Engineer: The starting design is a nanobody (VHH) against a putative quinol monooxygenase from Ectobacillus.

Target: MIIIHATLTIDATKEALFLQEITPLLEASRAEEGNISYTLTKNAQKENEFIMVEVWKDLRAVSAHNTSTHFTAFSENARDFVIAPIELKMYEASTLK

Starting design: QVQLVESGGGLVQVGGSLRLSCVVSGSYFRFSEIGWYRQAPGKRREMVADIFSEEIINYAGSVKGRFTISRDNAKKTSYLQMNNVKPEDTGVYYCRLLNWAAYWGQGTQVTVSS

Structure prediction before any mutation:
Amino acid sequence: MIIIHATLTIDATKEALFLQEITPLLEASRAEEGNISYTLTKNAQKENEFIMVEVWKDLRAVSAHNTSTHFTAFSENARDFVIAPIELKMYEASTLK
Amino acid sequence: QVQLVESGGGLVQVGGSLRLSCVVSGSYFRFSEIGWYRQAPGKRREMVADIFSEEIINYAGSVKGRFTISRDNAKKTSYLQMNNVKPEDTGVYYCRLLNWAAYWGQGTQVTVSS
């Protein structure tokens, strides 16, 4: 399975709009066949930092997500909210027994 | 800042070949989706090819078997090899990096002449 941490540094004046705009993305992403989980988190120690924690079955599921209508629609407008380049960390993992 | 710079466009005869390059800076490149799009005058920008990995590649039906997308992660570069070009391949070619936000290059012109 694939774990993704996408760190989003959000313009503090646009946080409410960001949370509103990302809600349809969260719902549609969790409905994807290859999605295991899709969770937006806020860093308790950094006011304008969010981390999307994504878990996917495999790299094909990640690619299907990246080319999906719901992800591409959000991604075309994401620069309206972010104030720094998005940081992406990706891991191949398995559940410990 | 994230920057994408396309190059390699120009004039090419029908049936000829051309190789486009897209160099990415200021962003994480490995495991980002990178794609090539094209736009003819008065038309919408359309997908030509995208690549996530060597095993996960997609092509528009109109270019399958003629175009090949590839990437070099060490150079943060994507290539589009265009073979057996047709008049309908004429347009401005853009690369796109998808890394939770969409980033576009400024485009490179490809003109197919008879």

How does it sit?

Analyst: Every structure and outcome here is a computed prediction, with no laboratory measurement behind it. Numbering runs sequentially along each chain, not by an antibody scheme.

In the binder's CDR3, W100 reaches into a largely hydrophobic pocket, while A102 and Y103 lie along the target helix bearing S75, E76 and R79. CDR2's F52 and I56 cover a helical patch around target L59. In CDR1, Y28 and F31 rest on the target strand at L88 and M90, and E33 hydrogen-bonds to target S63.

Engineer: Each trial is compared with the incumbent, the best design so far. What does A102T in CDR3 do?

Analyst: Predicted binding is essentially unchanged. Threonine keeps alanine's contacts with target S75 and E76, including a hydrogen bond to S75 that runs between backbones and so needs no particular side chain. Framework W104 loses its bond to target E76 at no evident cost. The starting design stays.

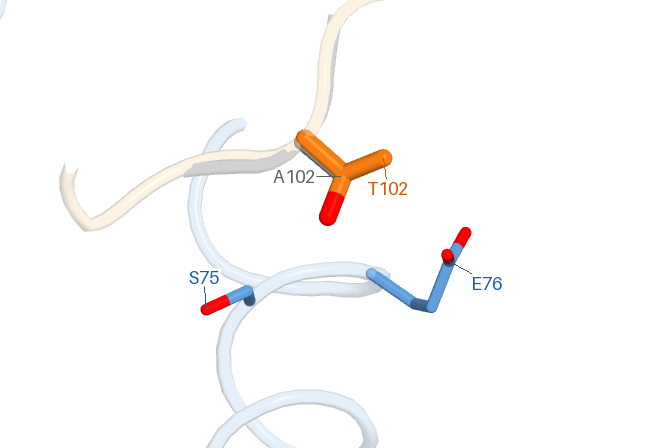
A102T beside target S75 and E76, with the old side chain gray, the new one orange and target residues blue. Only one of the repeated predictions is pictured each time, with dashes for its possible hydrogen bonds; the text counts only contacts that most of the models share.

Engineer: And G26R in CDR1?

Analyst: It leaves predicted binding about the same and is not kept. Glycine only grazes target P85, and arginine finds no lasting partner, which suggests a peripheral position.

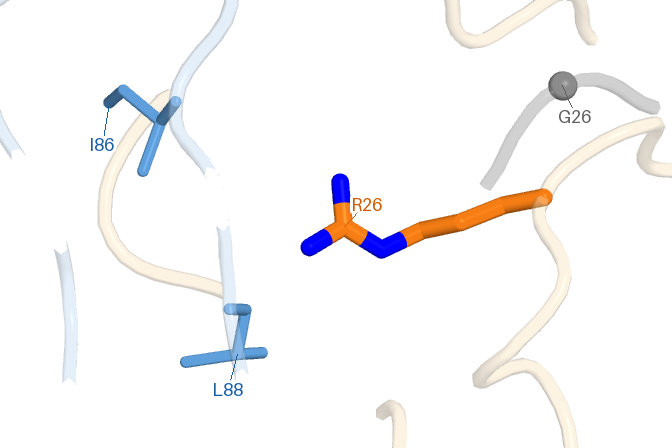
G26R near target I86 and L88, with the old binder laid onto the new pose.

Engineer: What about F52D in CDR2?

Analyst: Predicted binding is reduced, so F52 stays. Its ring lies against target L59, V62, S63 and M90, whereas the aspartate variant cannot be placed reliably. A short, charged side chain probably suits that mostly nonpolar patch poorly, since it must shed water for little return.

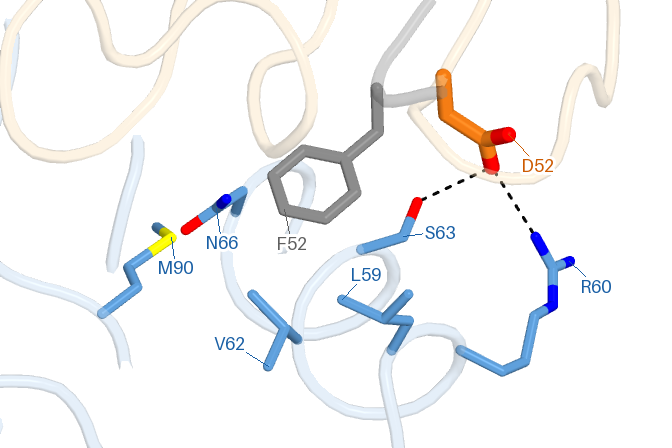
F52D with target L59, R60, V62, S63, N66 and M90.

Engineer: How do F52I and I56T fare together in CDR2?

Analyst: They sharply reduce predicted binding and are dropped. F52 and I56 share target L59, with I56 also meeting R60, and the variant has no dependable pose. Isoleucine branches close to the backbone and may fit badly, while threonine offers less nonpolar surface. Either could be responsible.

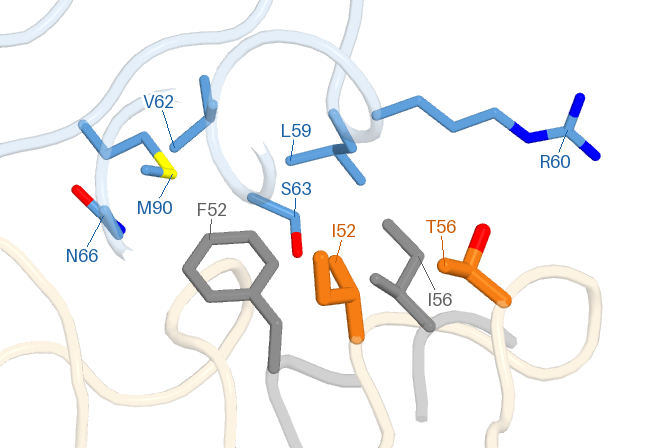
F52I and I56T with target L59, R60, V62, S63, N66 and M90.

Engineer: What of I56E in CDR2 with W100F in CDR3?

Analyst: Predicted binding is greatly reduced, and the incumbent stands. W100 fills a pocket lined by target A6, L8, I22, L25, Y38, M52, F71, F74 and I86, and hydrogen-bonds to E54. Phenylalanine cannot make that bond, and glutamate puts a charge where I56 meets target L59 and R60. With the new pose uncertain and the substitutions paired, neither explanation is established.

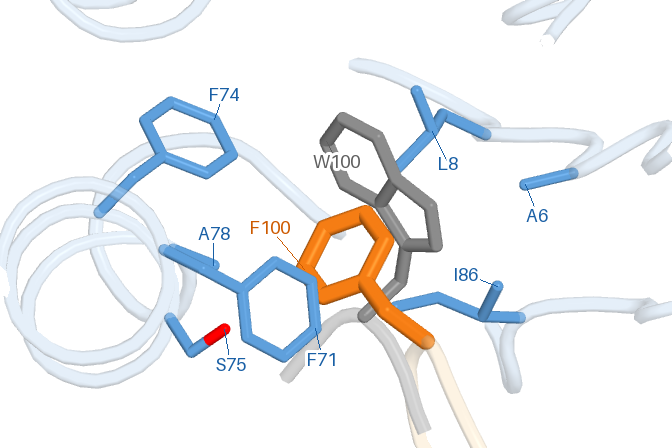
W100F with target A6, L8, F71, F74, S75, A78 and I86.

Engineer: And W100M with A101Y, both in CDR3?

Analyst: Again predicted binding is greatly reduced, and neither is kept. No reliable pose emerges. Methionine lacks tryptophan's broad ring and hydrogen-bond donor, while tyrosine may crowd the spot where A101 skims target S75, A78, R79 and I86. Their effects cannot be separated.

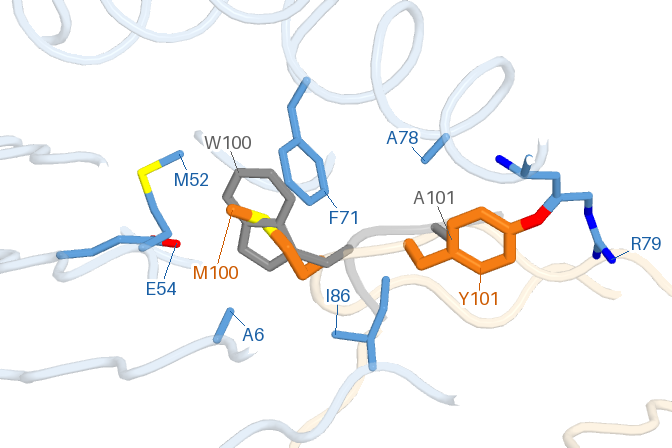
W100M and A101Y with target A6, M52, E54, F71, A78, R79 and I86.

Engineer: What does E33Q in CDR1 do?

Analyst: Predicted binding is greatly improved, making this the incumbent. Glutamate hydrogen-bonds to target S63 and leans on T67; glutamine bonds to both S63 and N66. A neutral amide can donate as well as accept hydrogen bonds, which plausibly suits these uncharged polar neighbours.

Elsewhere, binder R96 gains a salt bridge with target E76 and hydrogen bonds to S75 and the T72 backbone. Binder Y28 and L98 ease away from target L88 and F71, respectively, so some of the gain may come from the whole interface resettling.

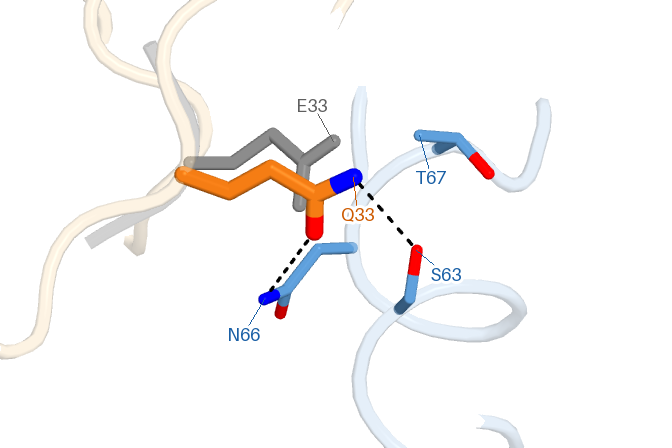
E33Q with target S63, N66 and T67.

Engineer: With Q33 in place, how does Y28R in CDR1 fare?

Analyst: There is no real change in predicted binding, and Y28 stays. The tyrosine now only brushes target I86, E87 and L88, and arginine makes no stable contact, so there seems little to lose. Binder A101 also slips off target I86.

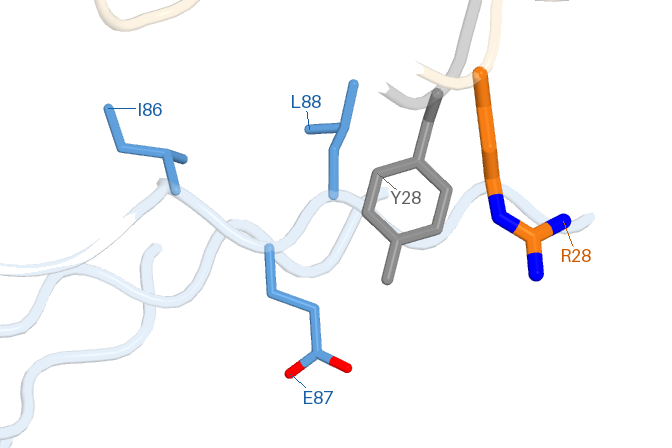
Y28R with target I86, E87 and L88.

Engineer: What about F31P in CDR1 with L98V in CDR3?

Analyst: Predicted binding holds about level, so neither carries forward. Proline keeps phenylalanine's contact with target M90, and valine settles against target F71, which leucine only grazes. Binder Q33 trades its hydrogen bond to target N66 for packing against N66 and T67, and binder N99 gains target L88. Meanwhile binder R96 loses its bond to target T72, and W100 its contact with target I22. The gains and losses may cancel.

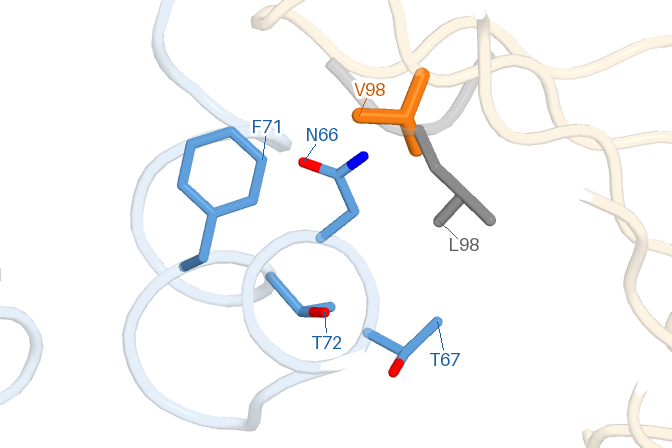
L98V with target N66, T67, F71 and T72.

Engineer: And A101P in CDR3?

Analyst: That substitution reduces predicted binding, and alanine stays. The position's contact shifts from target I86 to A78. Neighbouring W100 loses target A6 and Y38 while gaining S75 and A78, and binder R96 loses its bond to the target's T72 backbone. Proline's restricted backbone may reshape the loop and draw tryptophan partly out of its pocket.

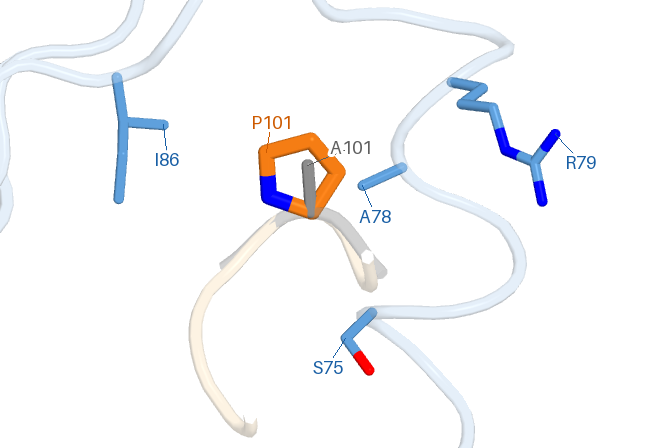
A101P with target S75, A78, R79 and I86.

Engineer: What does W100P in CDR3 do?

Analyst: It improves predicted binding and joins Q33 in the incumbent. Proline gives up most of the pocket and the bond to target E54, resting on target I86 and L88. Binder Y28 now meets target P85 and hydrogen-bonds to the I86 backbone, and binder N99 reaches target N66. Binder R96 loses its bonds to target T72 and S75, and A101 its contact with target I86.

The contacts alone do not explain the gain. Proline here may stabilize a loop shape that fits the surface.

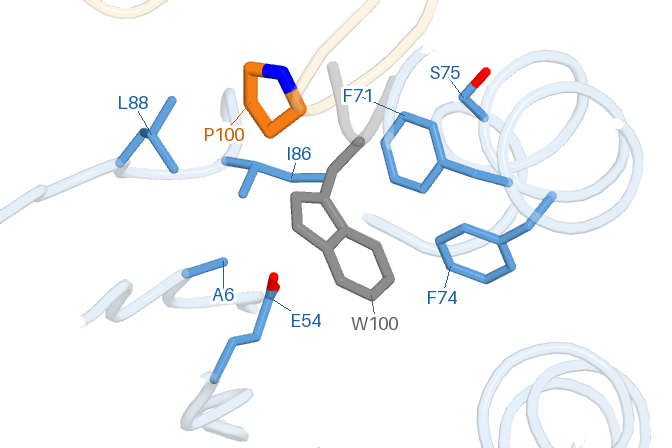
W100P with target A6, E54, F71, F74, S75, I86 and L88.

Engineer: How about G26P in CDR1 with F52L in CDR2?

Analyst: Predicted binding is improved, and both carry forward. Position 26 has no stable target contact before or after. Leucine keeps target L59, V62 and S63 but lets go of M90. Binder F31 gains target K89, while Y28 loses its hold on target P85 and I86. Leucine may fit the helix more neatly, or proline may stiffen CDR1, but neither can take the credit alone.

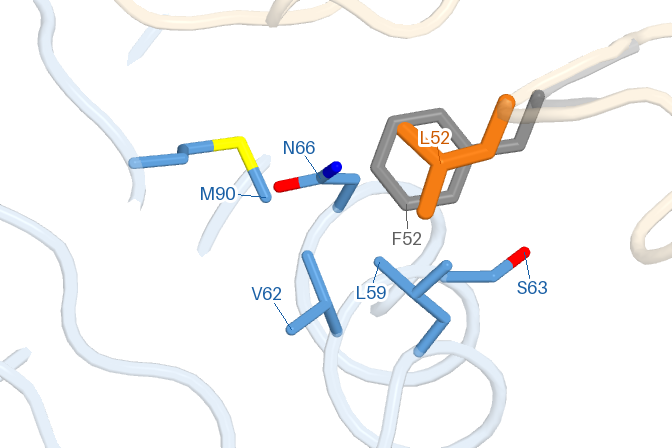
F52L with target L59, V62, S63, N66 and M90.

Engineer: What happens with I56V in CDR2 and the reversal P100W in CDR3?

Analyst: Predicted binding is roughly unchanged, so the incumbent remains. Valine keeps isoleucine's contacts with target L59 and R60, and tryptophan regains the pocket and its bond to target E54. Binder E55 and N58 add hydrogen bonds to target R60 and S63, respectively, but binder N99 loses target N66 and F71, and Y28 shifts from target L88 to P85. Both CDR3 arrangements appear workable, though valine's own effect is not isolated.

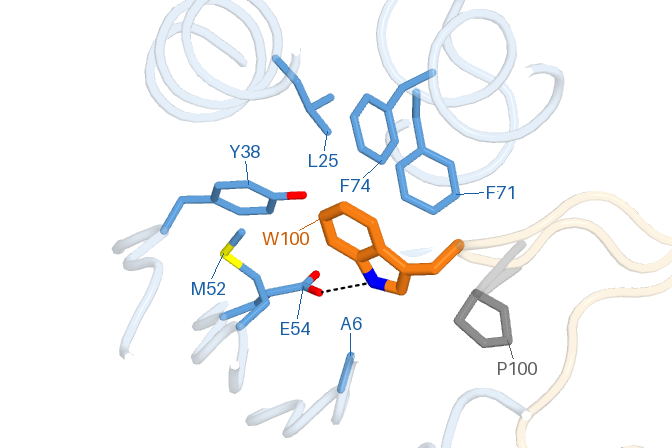
P100W with target A6, L25, Y38, M52, E54, F71 and F74.

Engineer: And Q33Y in CDR1 with P100I in CDR3?

Analyst: The pair strongly reduces predicted binding and is dropped, with no trustworthy pose to inspect. Bulky tyrosine probably cannot reproduce glutamine's bonds to target S63 and N66, and isoleucine removes proline's backbone constraint beside target I86 and L88. Either or both may matter.

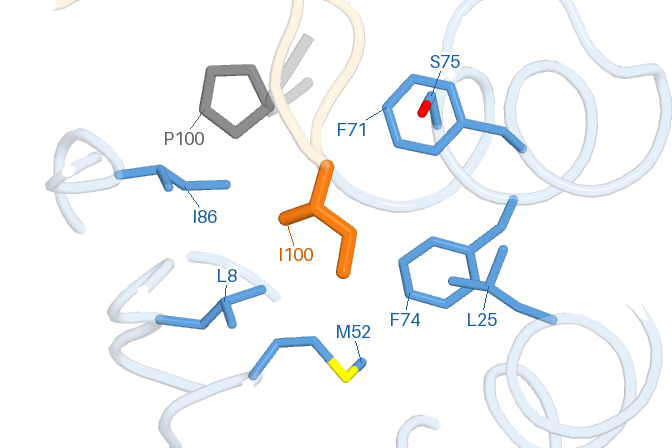
P100I with target L8, L25, M52, F71, F74, S75 and I86.

Engineer: What does L98V in CDR3 do by itself?

Analyst: Predicted binding is greatly reduced, so L98 stays. Leucine lightly touches target N66, T67, F71 and S75. Valine again sits closer against F71, and binder Q33 gains target T67, but CDR1 loosens: Y28 loses target L88, and F31 loses target L88 and K89. The local gain may cost the grip on that strand.

The earlier, neutral trial with L98V also has P31, G26, F52 and W100, so the effect appears to depend on the rest of the binder.

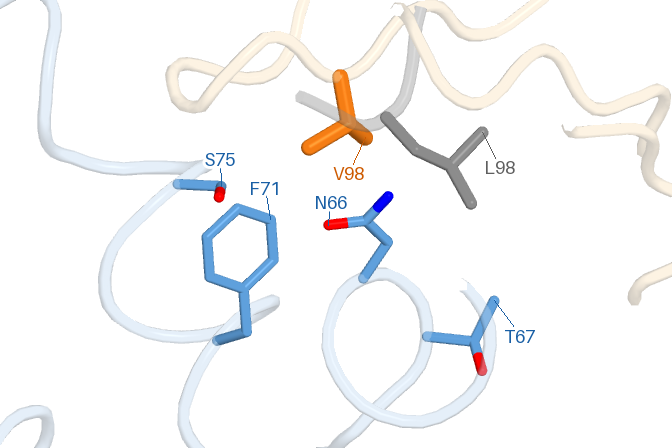
L98V with target N66, T67, F71 and S75.

Engineer: What about L52Y in CDR2 with A101V in CDR3?

Analyst: Together they leave predicted binding much reduced, and neither is kept. L52 covers target L59, V62 and S63, and A101 skims target S75, A78, R79 and I86. Both replacements are larger, so crowding is possible, although phenylalanine fits at 52 in earlier designs. Tyrosine's hydroxyl or valine's branching may be the difficulty, but the pose is too uncertain to tell.

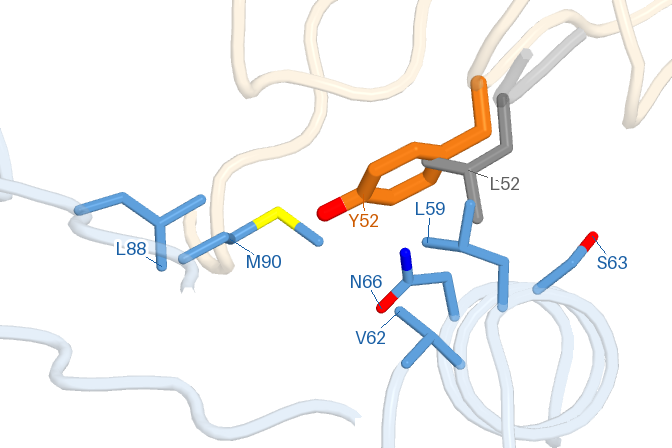
L52Y with target L59, V62, S63, N66, L88 and M90.

Engineer: Which design is best overall?

Analyst: The one carrying G26P, E33Q, F52L and W100P. Its predicted binding is greatly improved over the start, and its interface is modelled with confidence.

Final design: QVQLVESGGGLVQVGGSLRLSCVVSPSYFRFSQIGWYRQAPGKRREMVADILSEEIINYAGSVKGRFTISRDNAKKTSYLQMNNVKPEDTGVYYCRLLNPAAYWGQGTQVTVSS

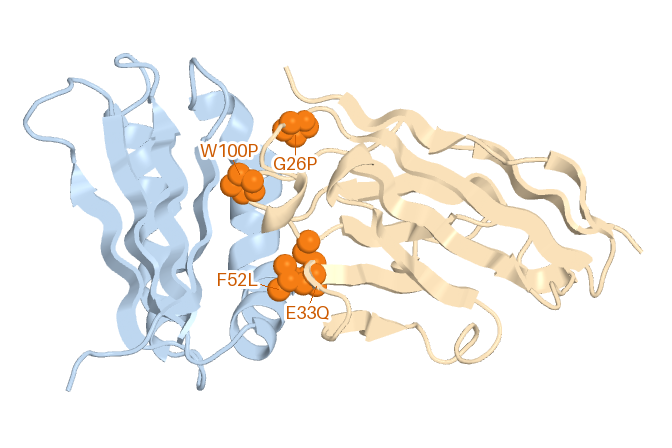
The final complex, with the target pale blue, the binder pale orange and the side chains that differ from the start as orange spheres.

Engineer: What does this target want from a binder?

Analyst: Most clearly, the predictions favor glutamine at binder position 33, bonding to target S63 and N66. They also favor nonpolar side chains at 52 and 56, here leucine and isoleucine, over the patch around target L59. At 100, proline against target I86 and L88 is preferred in the direct comparison, though tryptophan in the pocket remains an option.

Around these, binder Y28 and F31 cover the target strand from L88 to M90, and binder N99 meets target N66 and F71. The binder's R96, Y103, W104 and A102 backbone hold the target helix at S75, E76 and R79. Leucine is favored at 98 in this setting, and alanine at 101.

The predictions argue against aspartate at 52, proline at 101 and valine at 98 in the final design. Isoleucine or tyrosine at 52, threonine or glutamate at 56, tyrosine at 33, larger residues at 101, and phenylalanine, methionine or isoleucine at 100 also warrant caution, though each appears only alongside another substitution.